Scientist: The target is a bacterial DUF4288 domain-containing protein.

Target sequence: MGVFSAVLVYSSTGDGEGYVPLYEESVVLLVAETEEAARERAWERGRARQVSYHNELGELISWRLLHVVDVSEVTDELADGAEVHSRHFRNYAAYRSFEPLLSGEEL

Starting binder: GPILLRAFRADTLSLFIWRLDSGEYAVVIENDGRQVFRGIAESYEAADILFERIKRAYATYKDPELVADIFPGR

In silico complex, binder last:
Amino acid sequence: MGVFSAVLVYSSTGDGEGYVPLYEESVVLLVAETEEAARERAWERGRARQVSYHNELGELISWRLLHVVDVSEVTDELADGAEVHSRHFRNYAAYRSFEPLLSGEEL
Amino acid sequence: GPILLRAFRADTLSLFIWRLDSGEYAVVIENDGRQVFRGIAESYEAADILFERIKRAYATYKDPELVADIFPGR
């Protein structure tokens, strides 16, 4: 058995005119025998968290799993300072403009 | 009348699942007694998923108004 981190991305849709999609990035920890099993569990979990409802305006809002972006084993023991997720990238300007805490944008 | 099925409270946040007379389920956020979100689900399972997603968002943001804006249920 191993512990894995998975990065899941959800998208929202609405049937109201002018609906602007919102997205969610969620990082979860999973216990599985293998990375392949962890990836299957990540998809299953993401699908289980999908939901639809009607808002106060009667519009149908749906949250759907869009991607399982990454699944990797957590090799550190889960304790203070454990690294559970890590990725590398080159385009810092894109990252800075996206991340609200760095761009100064509010949600 | 509507029946309260589930509640979560923290600080000024109140989060509810109500079963309505229609047979539908209302997931409601109140901030200090004022409703700031209402979403209607057709099943308890859907309401419970929405409830849990809201609860998770509140744990992250600690702001009922912001959480209501994240889940477009106005």
């Amino acid at each position: 058995m191993g512990v894995f981190s998975a990065v899941l991305v959800y998208s929202s849709t609405g049937d109201g005119e002018g609906y602007v999609p919102l997205y969610e990035e969620s990082v979860v920890l999973l216990v599985a025998e293998t990375e392949e099993a962890a990836r299957e569990r990540a998809w299953e979990r993401g699908r289980a968290r999908q939901v639809s409802y009607h808002n106060e305006l009667g519009e149908l809002i749906s949250w759907r799993l869009l991607h399982v972006v990454d699944v990797s084993e957590v090799t550190d023991e889960l304790a203070d300072g454990a690294e559970v997720h890590s990725r590398h990238f080159r385009n810092y300007a894109a990252y800075r403009s996206f991340e609200p805490l760095l761009s100064g944008e509010e949600l | 009348g509507p029946i309260l099925l589930r509640a979560f409270r923290a600080d000024t946040l109140s989060l509810f699942i109500w079963r309505l007379d229609s047979g539908e389920y209302a997931v409601v956020i109140e901030n200090d007694g004022r409703q700031v979100f209402r979403g209607i689900a057709e099943s308890y399972e859907a309401a419970d998923i929405l409830f849990e997603r809201i609860k998770r968002a509140y744990a992250t943001y600690k702001d009922p108004e912001l959480v209501a804006d994240i889940f477009p249920g106005r």

All structures and binding effects discussed here are computed predictions, not measurements.

The first trial changes the binder's R to E at position 53 and R to N at position 74. What happens?

Colleague: It ranks far lower than the start, which remains the incumbent. Binder R53, in helix 1, forms a salt bridge with target E24, hydrogen-bonds to the backbone of target R49 and rests against target W63. Binder R74 only grazes the target. Reversing the charge beside target E24 is a plausible cause, but the variant cannot be placed reliably, so its contacts are unknown.

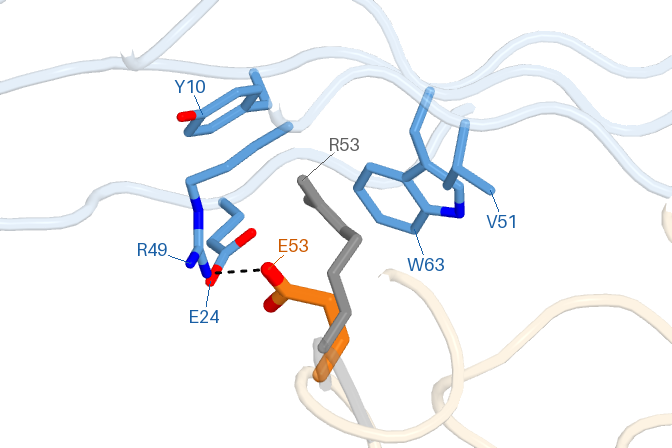
R to E at binder position 53, with the old side chain gray, the new one orange, and target Y10, E24, R49, V51 and W63 blue. The close-ups each come from a single predicted structure, whose polar contacts are dashed; some don't hold up in repeat predictions, and the text doesn't count them.

Scientist: What about Q to L at position 35 and L to A at position 50?

Colleague: That is predicted to weaken binding greatly. In strand 4, leucine cannot keep binder Q35's hydrogen bond to target E56. In helix 1, alanine loses binder L50's packing against target Y53. Backbone hydrogen bonds from binder P72 and G73 also disappear. Either substitution could be responsible.

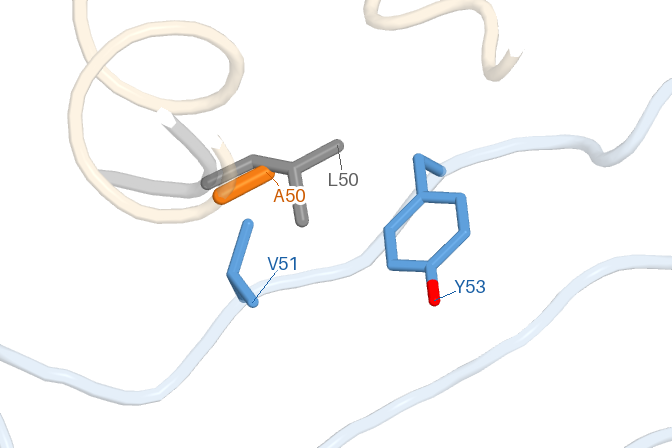
L to A at position 50, with target V51 and Y53.

Scientist: And I to T at position 40, with S to D at position 43?

Colleague: It ranks about level with the incumbent. Binder position 40, in strand 4, pairs with target H54 through the backbone, which threonine does too. Loop position 43 has no lasting contact either way.

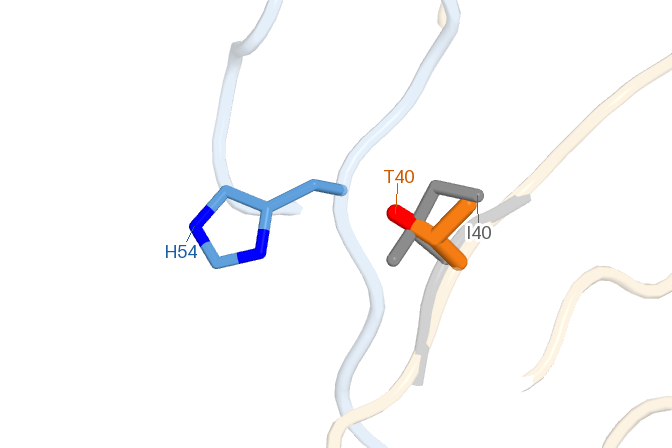
I to T at position 40, with target H54.

Scientist: How does R to E at position 53 fare alongside I to Y at position 70?

Colleague: It scores far below the incumbent. Binder E53 forms a salt bridge with target R49 but sits near the negative target E24. In helix 2, binder Y70 keeps isoleucine's contact with target L22, while binder F71 loses target W63. Repulsion from target E24 would fit both glutamate trials, though neither isolates it.

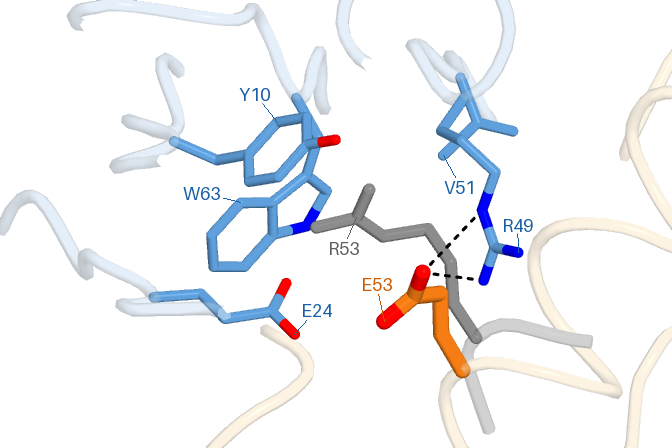
R to E at position 53, with target E24, R49 and W63.

Scientist: What of F to L at position 71 and R to K at position 74?

Colleague: Predicted binding is about unchanged. Binder F71 packs against target W63, whereas leucine only brushes it, and lysine at 74 gives up contacts that were already faint. The ring at 71 seems dispensable.

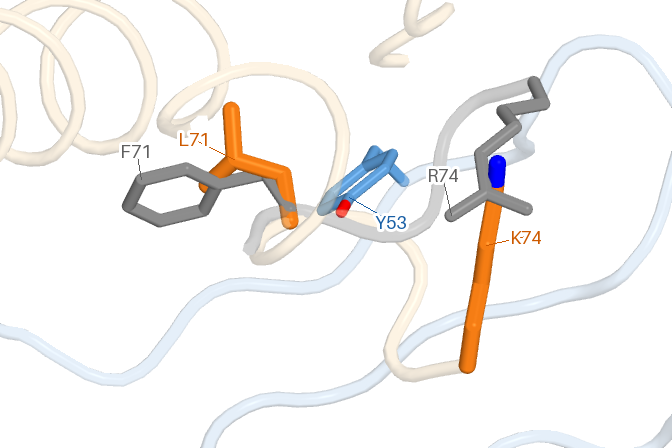
F to L at position 71 and R to K at position 74, with target Y53 and the old binder overlaid on the new pose.

Scientist: Take I to A at position 49 and L to Q at position 66.

Colleague: These are expected to hurt badly. Binder A49, in helix 1, still meets target R49 and V51, but offers less nonpolar surface. In helix 2, polar glutamine loses binder L66's contact with target L107. Poorer hydrophobic packing at either site may explain it.

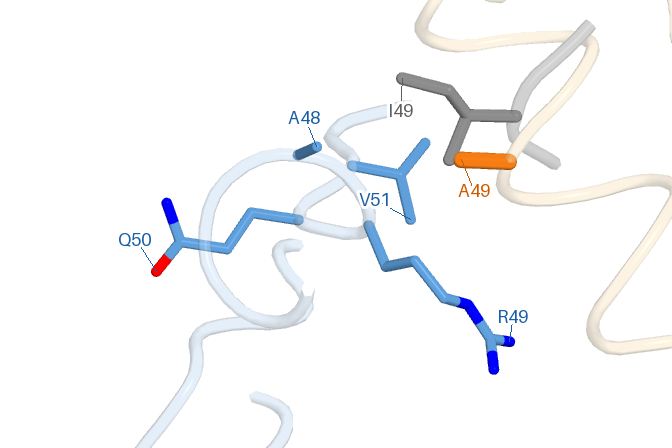
I to A at position 49, with target A48, R49, Q50 and V51.

Scientist: What about D to A at position 69 and F to Y at position 71?

Colleague: This ranks higher and becomes the incumbent, carrying both substitutions forward. The contacts don't explain why. Binder position 69, in helix 2, has no stable contact before or after, tyrosine lies against target W63 as phenylalanine did, and binder G73 loses its backbone hydrogen bond to target E56.

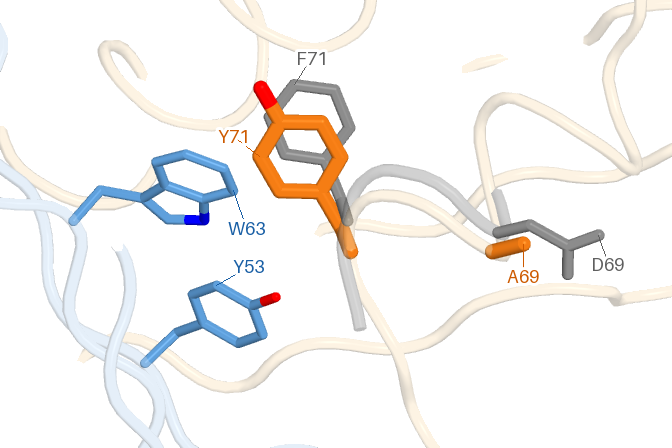
D to A at position 69 and F to Y at position 71, with target Y53 and W63.

Scientist: And A to F at position 46, with L to F at position 50?

Colleague: The pair is predicted to diminish binding sharply. In helix 1, binder F46 presses on target V51, which alanine only skimmed, and binder F50 keeps leucine's partner, target Y53. The rings may be too bulky here, but the contacts alone show no clear cause.

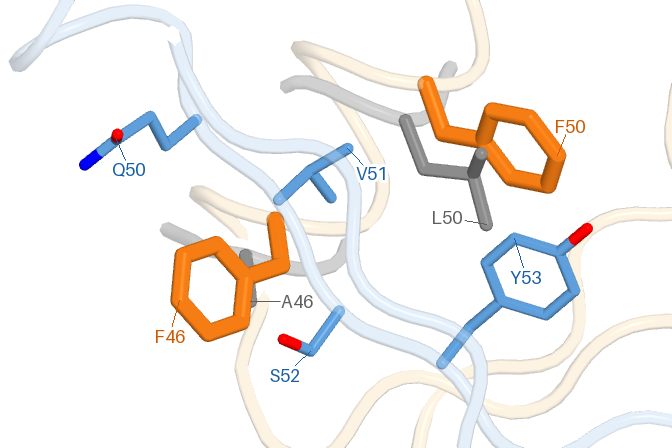
A to F at position 46 and L to F at position 50, with target Q50, V51, S52 and Y53.

Scientist: How about Y to F at position 71 and P to R at position 72?

Colleague: Together they are predicted to strengthen binding, giving a new incumbent that retains A69. Where proline made only glancing contacts, binder R72 packs against target E56, forms a salt bridge with it and makes a backbone hydrogen bond to target N55. The restored F71 keeps target W63 and adds packing and a backbone hydrogen bond with target Y53. Target E56 also trades its hydrogen bond with binder Q35 for a backbone pairing with binder R38. A positive side chain plausibly suits this acidic loop, though its effect isn't isolated.

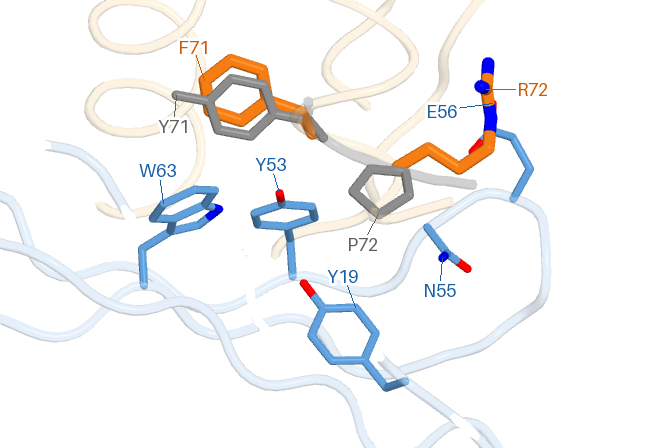
Y to F at position 71 and P to R at position 72, with target Y19, Y53, N55, E56 and W63.

Scientist: What comes of I to E at position 49 and R to F at position 53?

Colleague: It ranks far lower. Binder E49 keeps its packing and adds a salt bridge to target R49. Binder F53 touches target V51 and W63, but loses arginine's salt bridge and hydrogen bond. Binder R56 picks up target E24 instead, apparently without making up for the changes.

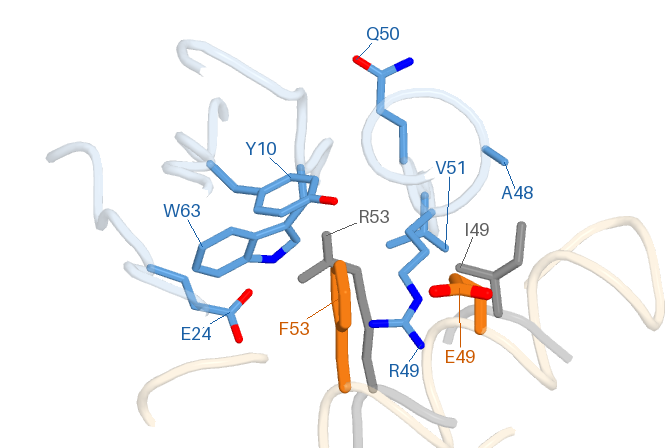
I to E at position 49 and R to F at position 53, with target E24, R49, V51 and W63.

Scientist: And L to K at position 66, with I to M at position 70?

Colleague: It scores about even, so the incumbent stays. Binder K66 largely lets go of target L107. Binder M70 keeps target L22 and reaches L107 in place of W63, which may compensate.

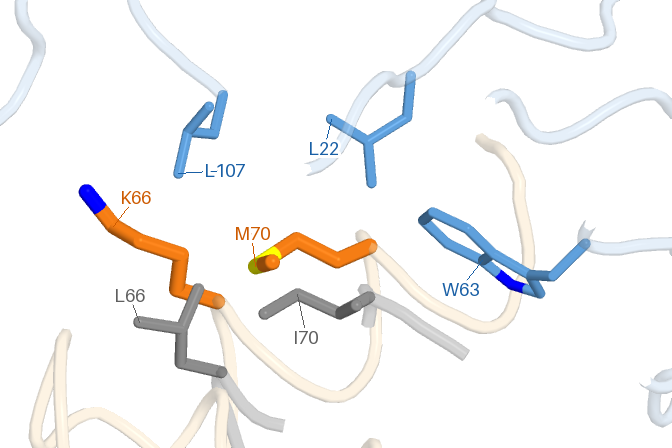
L to K at position 66 and I to M at position 70, with target L22, W63 and L107.

Scientist: What about Q to V at position 35 and R to K at position 53?

Colleague: The ranking hardly moves, and neither is kept. Binder Q35 now has no regular partner to lose. Lysine at 53 gives up packing against target Y10 and W63 and touches V51, but preserves the salt bridge to target E24 and the hydrogen bond to target R49's backbone. Beside the glutamate and phenylalanine results, that suggests these polar contacts matter more than arginine's shape.

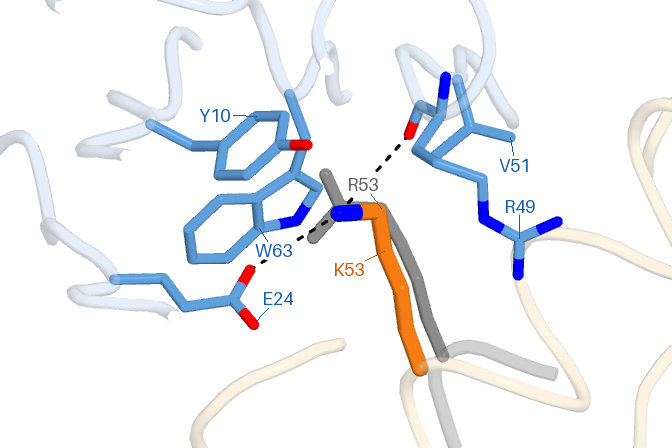
R to K at position 53, with target Y10, E24, R49, V51 and W63.

Scientist: Take T to S at position 12 and W to Y at position 18.

Colleague: They are expected neither to help nor to hurt. These binder positions, in a loop and strand 2, have no persistent target contact before or after.

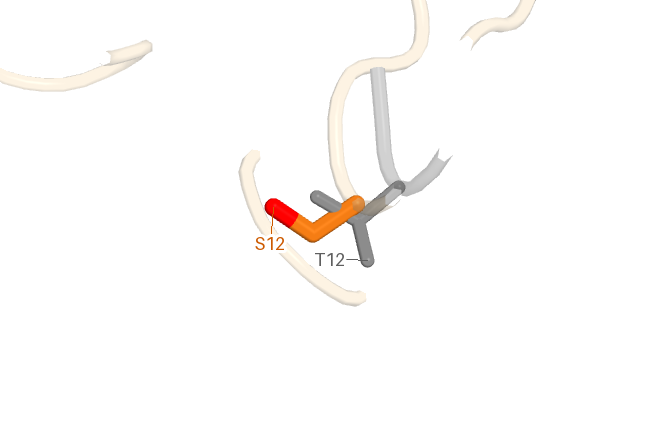
T to S at position 12, with no target residue near enough to draw.

Scientist: How do L to V at position 66 and I to F at position 70 fare?

Colleague: They roughly tie with the incumbent. The shorter valine only grazes target L107, while binder F70 contacts target L22 and L107. As with methionine, position 70 may cover what 66 gives up.

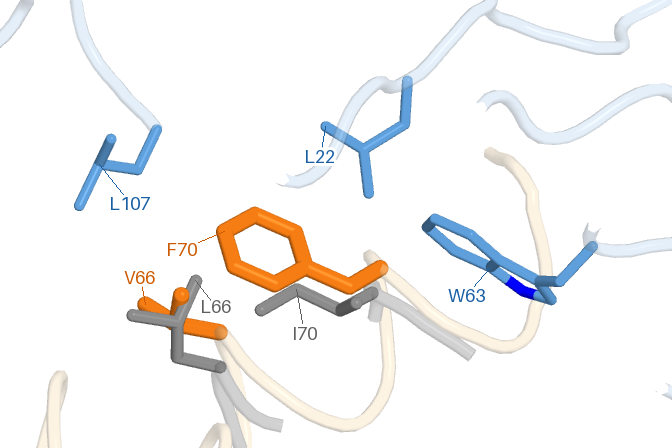
L to V at position 66 and I to F at position 70, with target L22, W63 and L107.

Scientist: And Y to F at position 61, with F to K at position 71?

Colleague: Predicted binding stays much the same. Binder F61, in helix 1, meets target L107 without tyrosine's hydroxyl. Binder K71 loses the ring's packing against target Y53 and W63 but retains the backbone hydrogen bond to Y53, again suggesting the ring is optional.

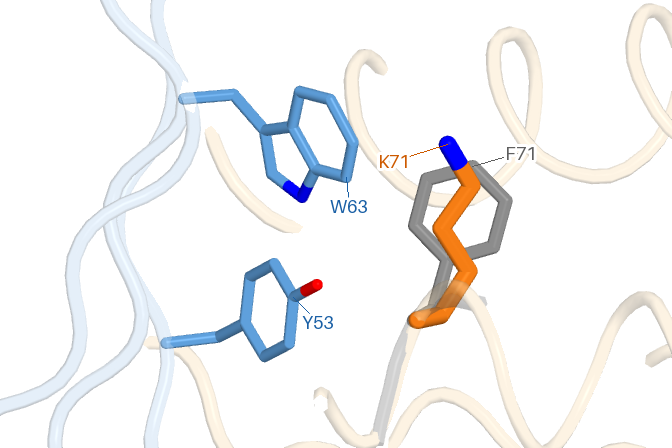
F to K at position 71, with target Y53 and W63.

Scientist: What of E to R at binder position 24 and D to E at position 48?

Colleague: That scores on a par with the incumbent. Neither site, in strand 3 and helix 1 respectively, engages the target steadily in either form, which probably explains why even a charge reversal is tolerated.

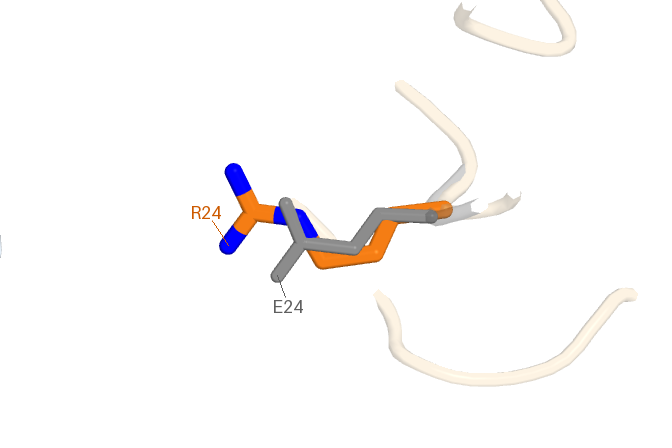
E to R at binder position 24, with no target residue near enough to draw.

Scientist: How about I to F at position 40 and Y to W at position 61?

Colleague: It ranks about the same, so the incumbent holds. Binder F40 preserves the backbone pairing with target H54, as threonine did. Binder W61 keeps target L107 and adds P100 and L101, without an evident net benefit.

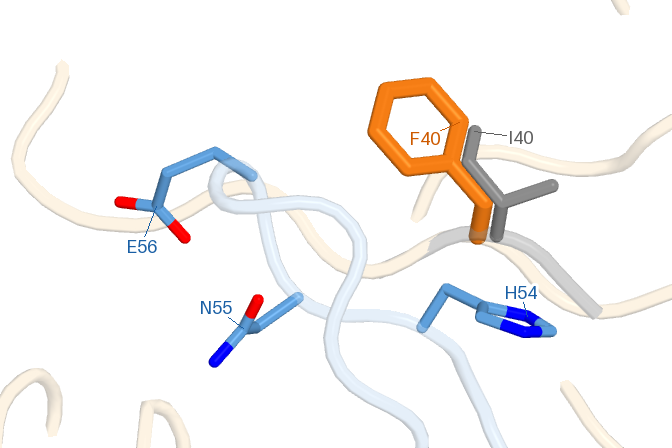
I to F at position 40, with target H54, N55 and E56.

Scientist: And F to L at position 37, with I to A at position 49?

Colleague: This scores below the incumbent. In strand 4, leucine loses binder F37's packing against target Y53. Binder A49 keeps target V51 but loses R49. Both trials with alanine at 49 fall behind, suggesting that size helps there, although each includes another substitution.

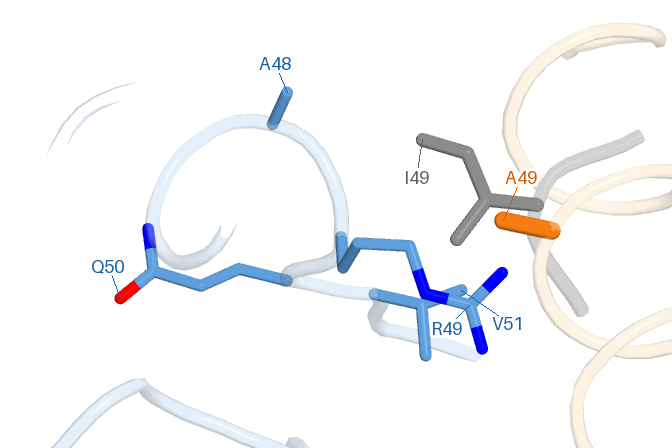
I to A at position 49, with target A48, R49, Q50 and V51.

Scientist: Which design is best overall?

Colleague: The one from the ninth trial, which ranks far higher than the start and has a confidently predicted interface. Its net substitutions are D to A at position 69 and P to R at position 72.

Final binder: GPILLRAFRADTLSLFIWRLDSGEYAVVIENDGRQVFRGIAESYEAADILFERIKRAYATYKDPELVAAIFRGR

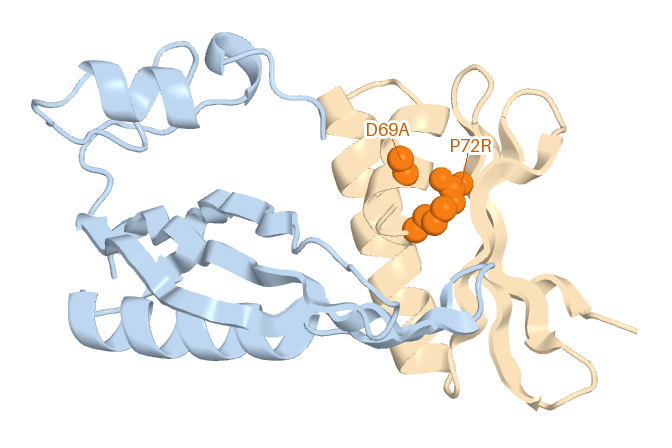
The whole final complex, with the target pale blue, the binder pale orange and the side chains that differ from the start as orange spheres.

Scientist: What does this target want from a binder?

Colleague: The predictions favor positive side chains facing its acidic residues: arginine or lysine at binder position 53 for target E24, and arginine at 72 for target E56. Binder R74 also pairs with target E59 in the final model. They favor keeping binder I49 against target R49 and V51, binder F37 and L50 against target Y53, and nonpolar cover for target L22 and L107 from positions 61, 66 and 70. Binder positions 38, 40 and 71 supply backbone hydrogen bonds, and the latter two accept varied side chains. Alanine at 69 belongs to the favored design, though its role is unclear.

Because the substitutions come in pairs, the cautions are inferences: avoid losing the positive charge at 53, shrinking 37, 49 or 50, or putting bulky rings at both 46 and 50.